# Antibody Fv designs against aq_532

The target is the uncharacterized protein aq_532 from Aquifex aeolicus.

Target sequence: SDYLLRAESLFSQLKDANAKEETPYLYGKVKGYYEAIKLYAVEYKEDRIKTLFTLMSKNTKKAVRGAYTEREPLTELITFEPRVYFEEYCDGIMDECFYEKHYEKEKFIELVDYFSLKRRVEFLRNHEGKYCAPFDFGMAEALFNAVSLELMQEKPDEKVLIALREKLEPILVMAEEKLRYAMKKELPCYRNRLSEHIGYWKP

Starting heavy (HC) and light (LC) chains, each numbered sequentially: VH: QVTLKESGPTLVKPTQTLTLTCTFSGFSLSTFGMGVAWIRQPPGKALEWLAHIYWDDEEDYYPALKNRLTITKDTSKNQVVLTMTNMDPVDTATYYCARIEGYYDSSGPFDYWGQGTLVTVSS VL: EIVLTQSPDFQSVTPKEKVTITCRASQSIGTYIHWYQQKPDQYPKLLIKYASESISGVPSRFSGSGSGTDFTLTINSLEAEDAATYYCQQSYSWPYTFGQGTKVEIK

Predicted structure:
């Protein structure tokens, strides 16, 4: 409850700084964390809300600072790195042994198609997503971070994972479409970054 | 047990550079959400926030003093250093370092303070 | 820069009486206000965070309320040890600022 009221204060700070227009990537990231917090608030999972609120608050501060200094850094990307193990099957009648690759929490990884999400977010992050689709990329990145944090829990919540994935997918698709369009049309957000190391840049 | 302690010169001449070190224990600036701030209090006057630095290297300064202040950290030594240039008698104050506990909100309060060190600026 | 104006500047209060200190912000700051107690020749001590949230180890007679621009620190039953100067502080935006202080004495 108190977190939702404090979130309103953070959005007031963002509005005062015109962050939606000045720092759209960070603004989107703050919105993504807020959407994740609302999902957890239905279940009253306080420890997860606290972690997400800290990230929301920090990104709000960076957005406000960035709006006044005309700088917008990339912020945290949180990834779940599952342990890998191999399961051996041996056929006593005919065949040699086989090895089958498995991951810890494989059920939950498959539920959200985690490795695909990770590759898609990393692609945007490494290929001018911040410049060509800032709001959608920021929001997708925050929701992806929430997925990663849930997978890190001892007992991931399937309902929350599904809800996060459902919010994340359309936003991620939109970011990908905007980036693809920018690449195809060689828009300044993409083209200027290709020449960044040759010419002048502004901090 | 969380503790912070300020160290540095107690007497500085006008125009000189002040360097203060905050040495702390019971927490680390490598811990998510943690920050350290410098706050000063001129004799008989209100508290004045000067600067802070967080675990992720984000630093902010009081705007009117930004050109005179530098805050740095050494996480391995549990130290935060404040440098203030061109000292003037009006800068005479007790200087405190304090922890920002930002795990739940990076704009958190100053929950633990050092004892403070009086810095007098005079010829 | 957000200005915090405390009222009153000074109170002399009979023991066991209720003390009310107000802090008014020059713009809305949500609940991003914190209260500190500073006894003579001591460093400040955090009493209340985020307008109304309690701090472990702080006596329950201290409470806070408010949101937006008007905030209140209340001491329900003043004890002799509560004689001090009280400051509000906002963390809504930098520069973070403090109120001018309210000195409370035992009558």

All structures and binding outcomes here are computed predictions, not experimental measurements.

## The HC framework, CDR-H3 and CDR-H2

Design 1 combines HC K66E in the framework with HC S107T in CDR-H3. Neither original residue has assignable contacts, because the starting antibody cannot be placed reliably on the target. Predicted binding stays equally poor, with no settled pose, and the starting sequence remains the current lead.

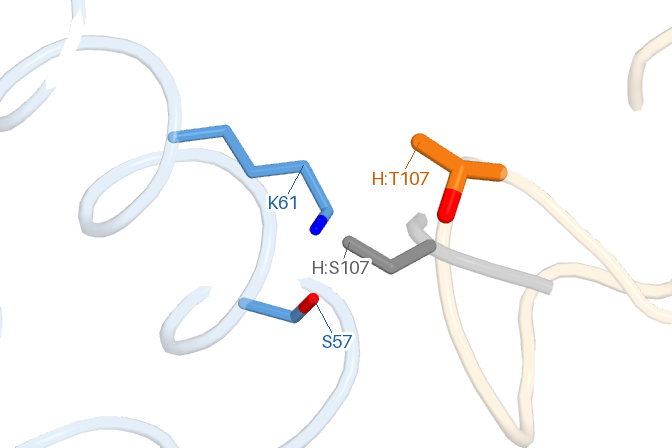
HC S107T with target Ser57 and Lys61, showing the old side chain in gray, the new one in orange and target residues in blue. Throughout, dashed lines are the polar contacts of just the one model drawn; some don't hold up in repeat predictions, and the text doesn't count them.

Design 2 replaces the same serine with an aromatic residue, HC S107Y. The prediction is unchanged, and the mutation is dropped. The antibody still lacks a dependable position, so extra bulk here seems insufficient to anchor it.

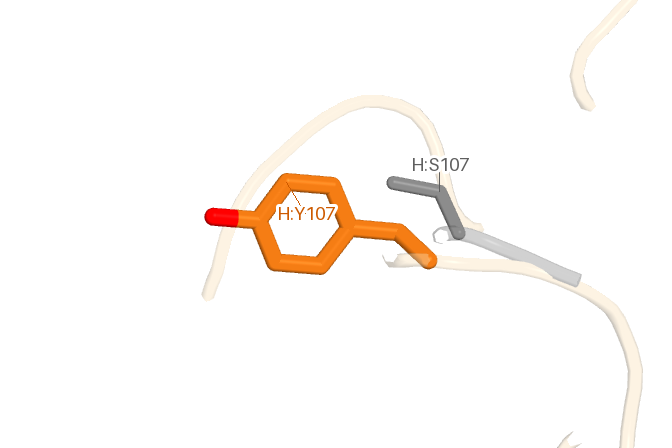
HC S107Y, with the old binder superposed on the new pose and no target residue near enough to draw.

Design 3 shortens an acidic CDR-H2 side chain, likewise without defined partners, through HC E58D. This is predicted to boost binding greatly, and the design becomes the current lead. HC Asp58 forms salt bridges with target Lys58 and Arg65 and lies against target Lys58 and Lys62. Since the charge is conserved, the gain probably reflects geometry: the shorter, less flexible side chain may hold its carboxylate better against this basic helix face.

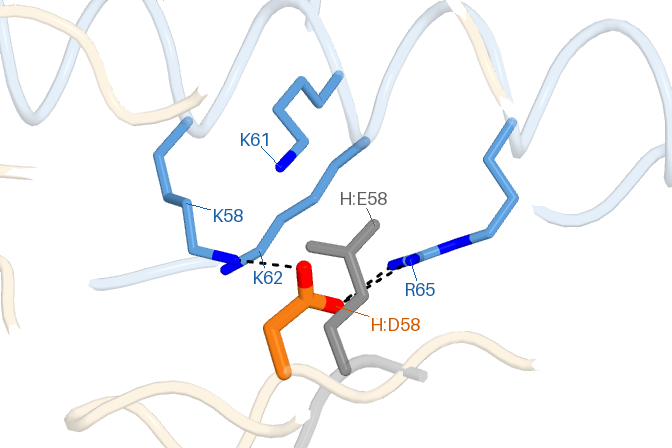
HC E58D with target Lys58, Lys61, Lys62 and Arg65.

## CDR-H3 and the surrounding loops

Design 4 pairs HC M34V with HC S107Q. HC Met34 in CDR-H1 has no lasting target contact, while HC Ser107 grazes target Lys61. The modelled interface deteriorates, and the pair is discarded. HC Gln107 hydrogen-bonds to target Gln13 and the Ser57 backbone, but target Lys61 trades its hydrogen bonds with HC Tyr54 and LC Tyr96 for other partners, and HC Trp55 leaves target Thr54. This rearrangement may cost more than the new bonds return.

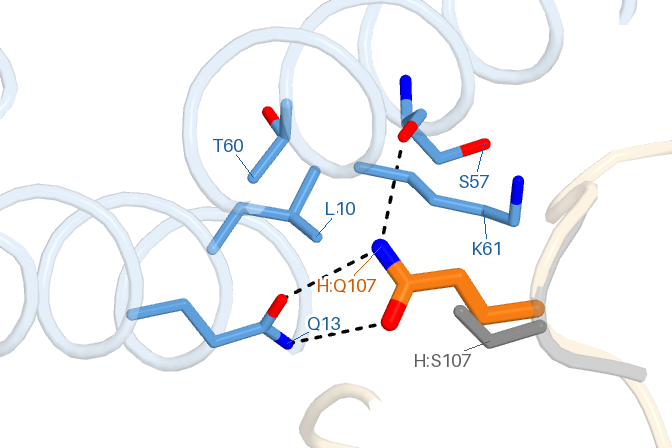
HC S107Q with target Leu10, Gln13, Ser57 and Lys61.

Design 5 introduces HC K66E, HC Y112S and LC S93L, all at positions that do not consistently reach the target. The set is predicted to be harmless but brings no gain and is not kept. LC Leu93 in CDR-L3 only brushes target Val64. HC Trp55 again loses target Thr54, and HC Asp58 its bridge to target Arg65, apparently at little cost.

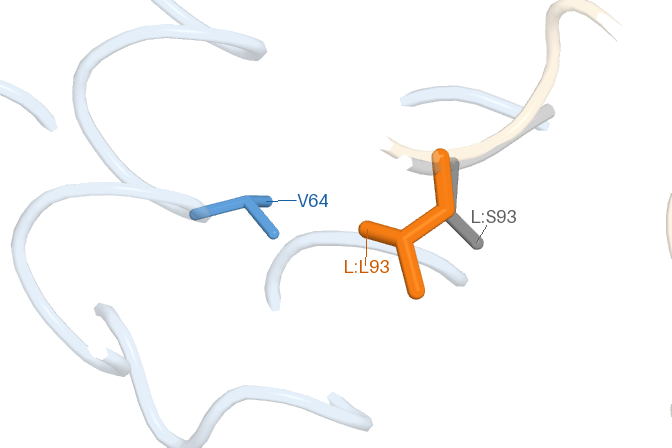
LC S93L with target Val64.

Design 6 makes HC G102H at a CDR-H3 glycine that lightly contacts target Thr54. The mutation is predicted to be very damaging and is rejected. HC His102 packs against and hydrogen-bonds to that threonine, but the antibody shifts, and HC Tyr54 and HC Trp55 lose contacts with target Thr54, Lys58 and Lys61. The original pose probably leaves too little room for histidine.

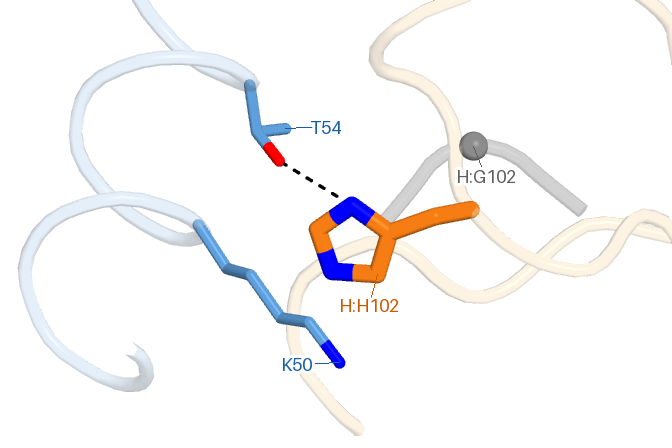
HC G102H with target Lys50 and Thr54.

Design 7 combines HC M34V, HC S107Q and LC S93Y. Of the replaced residues, only HC Ser107 reaches the target, marginally, at Lys61. The combination is predicted to weaken binding sharply, so design 3 remains the current lead. No reliable pose emerges, leaving no contacts to explain the loss.

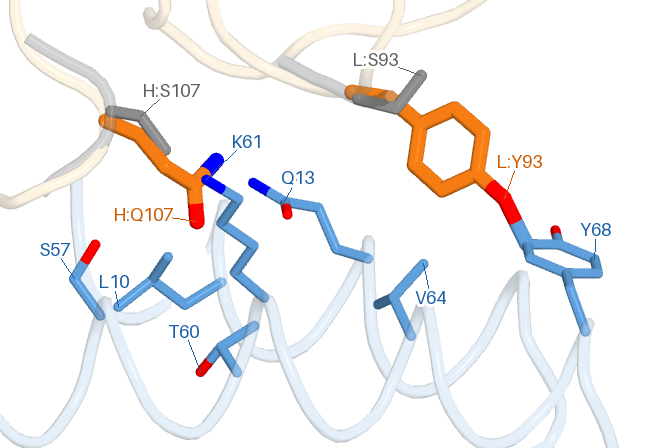
HC S107Q and LC S93Y with target Gln13, Lys61, Val64 and Tyr68.

Design 8 brings together HC H52D, HC S107M and LC W94L. HC His52 and HC Ser107 both skim target Lys61, and LC Trp94 has no stable partner. The modelled interface improves, and all three mutations pass into the current lead. HC Met107 packs against target Leu10, Gln13 and Lys61, whereas HC Asp52 and LC Leu94 make only glancing contacts. HC Asp60 also gains a salt bridge to target Lys61. Methionine plausibly fills a partly nonpolar space between helices, although its contribution is not isolated.

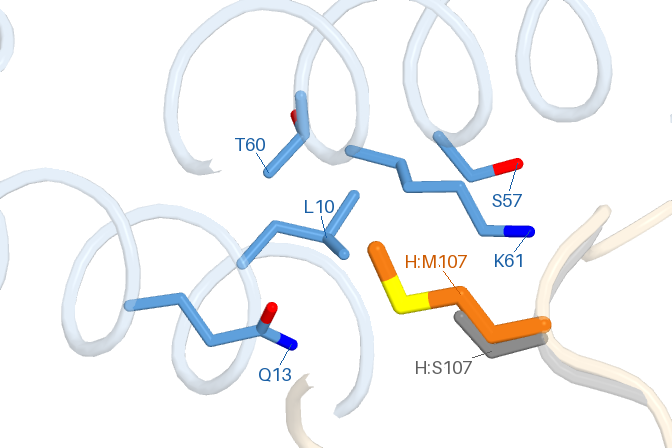
HC S107M with target Leu10, Gln13, Ser57 and Lys61.

## The LC loops and CDR-H3

Design 9 carries HC M107Q with LC T31N, S93Y and Y96W. Beforehand, HC Met107 has the packing just described, LC Thr31 is unengaged, LC Ser93 grazes target Gln13, and LC Tyr96 hydrogen-bonds to target Lys61. The set is predicted to be strongly harmful and is dropped. HC Gln107 exchanges the packing for a hydrogen bond to target Gln13. LC Tyr93 lies against target Gln13, Val64 and Tyr68, and LC Trp96 against target Lys61. These gains seem unable to offset the missing methionine and lost contacts at HC Tyr54, HC Trp55 and HC Tyr103.

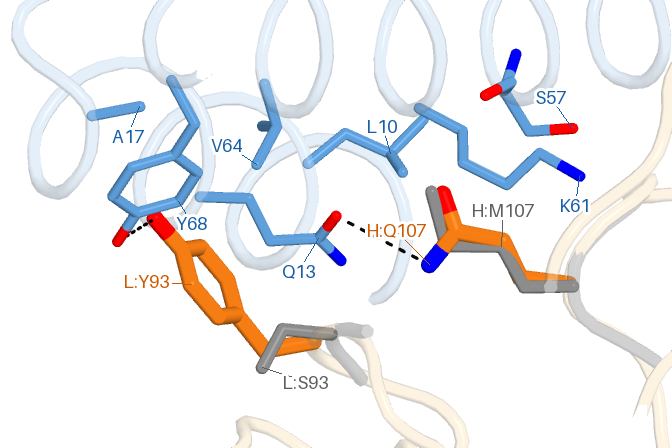
HC M107Q and LC S93Y with target Leu10, Gln13, Val64 and Tyr68.

Design 10 applies HC M34V, HC M107Q and LC Y96W, replacing a noncontacting residue and two partners of target Lys61. It is predicted to diminish binding and is set aside. LC Trp96 rests on that lysine, but HC Gln107 touches its neighbors only loosely. A polar amide may be a poor substitute for methionine here.

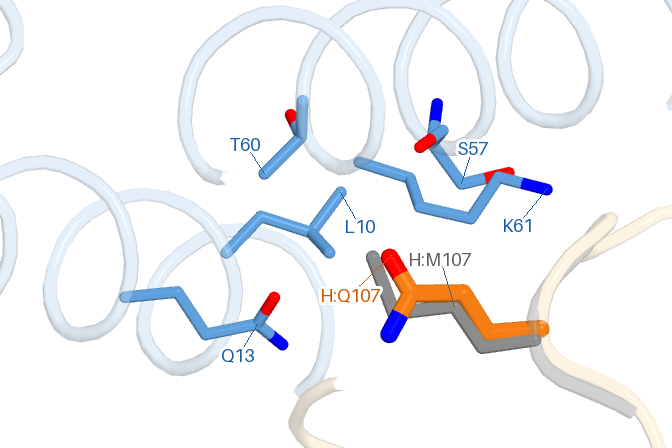
HC M107Q with target Leu10, Gln13, Thr60 and Lys61.

Design 11 joins HC M34V and LC T31N, at unengaged positions, with LC L94W, where leucine brushes target Arg65. The mutations are predicted to be tolerated, without displacing the current lead. LC Trp94 spreads over target Arg65, Tyr68 and Thr69, while HC Glu59 loses its backbone hydrogen bond to target Arg65. Gains and losses may cancel.

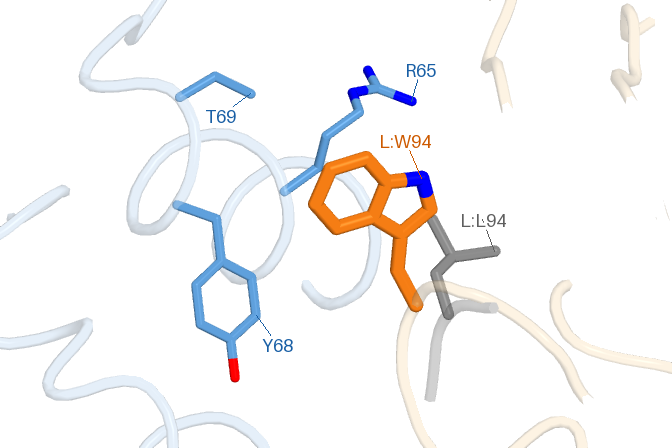
LC L94W with target Arg65, Tyr68 and Thr69.

Design 12 introduces HC M34V, LC S28R and LC T31N, replacing residues without persistent target contacts. Predicted binding is essentially unchanged, and none is retained. The new side chains also stay unengaged, which probably explains the small effect.

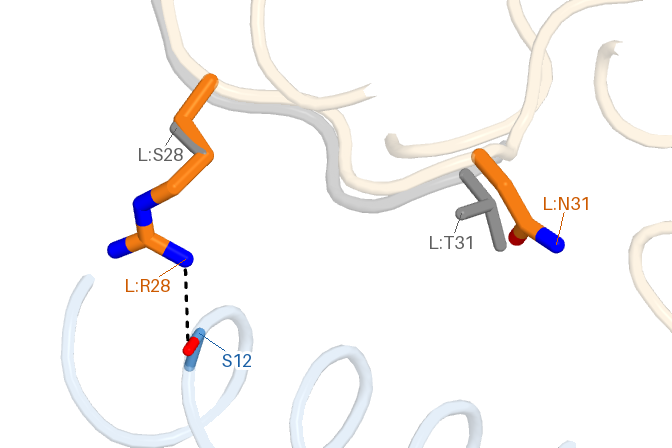
LC T31N and LC S28R with target Ser12.

Design 13 makes the reversions HC M107S and LC L94W. The methionine rests on target Leu10, Gln13 and Lys61, and the leucine just reaches target Arg65. The modelled interface deteriorates severely, so design 8 stays the current lead. HC Ser107 merely grazes target Ser57, while LC Trp94 meets target Tyr68. Because LC L94W is tolerated in design 11, losing methionine is the likelier cause.

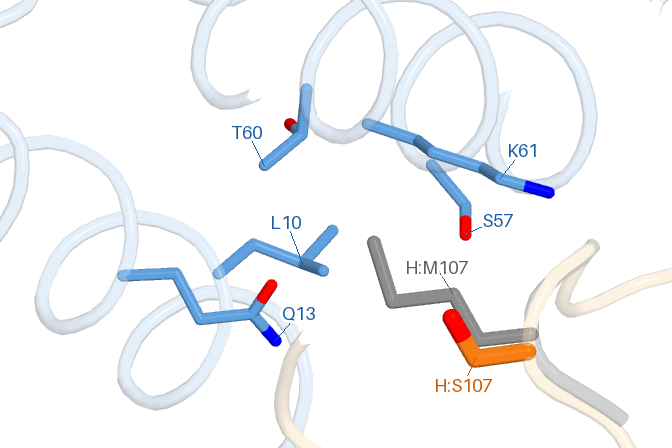
HC M107S with target Leu10, Gln13, Ser57 and Lys61.

Design 14 combines HC S106A, LC S93Y and LC Y96W. HC Ser106 hydrogen-bonds to target Ser57 and the Lys58 backbone, LC Ser93 skims target Gln13, and LC Tyr96 hydrogen-bonds to target Lys61. The combination is predicted to strengthen binding and becomes the current lead. HC Ala106 keeps a backbone hydrogen bond to target Ser57 and packs against target Ser57 and Lys58. LC Tyr93 hydrogen-bonds to the target backbone at Gln13 and Ala17 and contacts target Asp16, Val64 and Tyr68, while LC Trp96 leans on target Lys61. Both LC mutations also occur in design 9, so their value may depend on accompanying residues such as HC Met107 or HC Ala106.

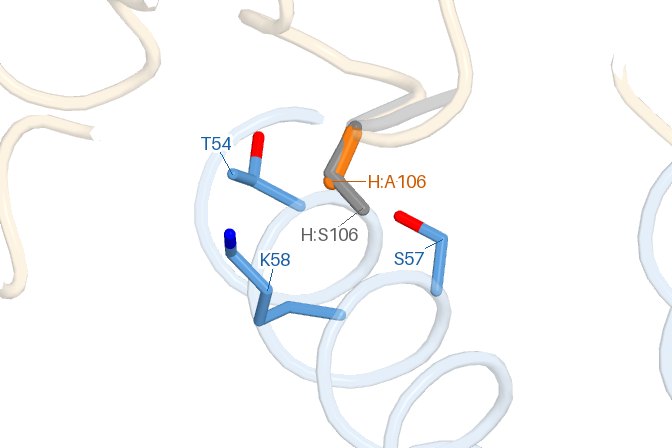
HC S106A with target Thr54, Ser57 and Lys58.

## The whole interface

Design 14 is the best overall, with a confidently modelled interface and far better predicted binding than the start. It carries HC H52D, E58D, S106A and S107M, and LC S93Y, W94L and Y96W.

Final sequences: VH: QVTLKESGPTLVKPTQTLTLTCTFSGFSLSTFGMGVAWIRQPPGKALEWLADIYWDDDEDYYPALKNRLTITKDTSKNQVVLTMTNMDPVDTATYYCARIEGYYDAMGPFDYWGQGTLVTVSS VL: EIVLTQSPDFQSVTPKEKVTITCRASQSIGTYIHWYQQKPDQYPKLLIKYASESISGVPSRFSGSGSGTDFTLTINSLEAEDAATYYCQQSYYLPWTFGQGTKVEIK

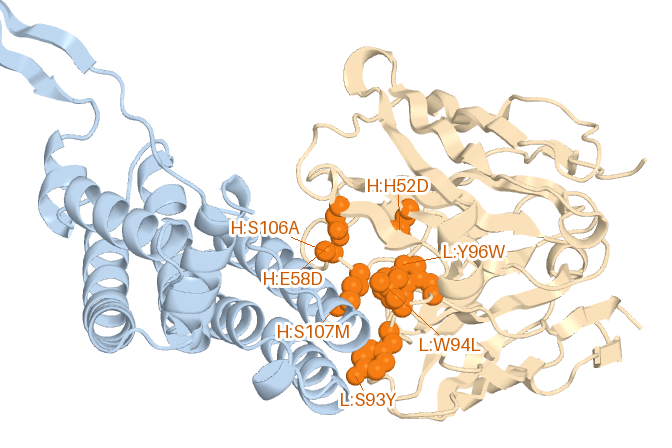
The final complex, with the target in pale blue, the binder in pale orange and side chains that differ from the start as orange spheres.

The predictions favor an acidic CDR-H2, with aspartates at HC 56, 58 and 60 facing target Lys58, Lys61, Lys62 and Arg65. HC Asp58 is the only gain isolated by a single mutation. In CDR-H3, they favor methionine at HC 107 and small residues at HC 102 and 106, while HC Tyr104 grips target Tyr3, Phe53 and Thr54 and HC Asp105 pairs with target Arg6. Aromatic residues at HC 54 and 55 pack against target Lys58, and those at LC 93 and 96 appear useful alongside HC Met107 and HC Ala106. The models argue against glutamate at HC 58, histidine at HC 102, and exchanging HC Met107 for serine or glutamine.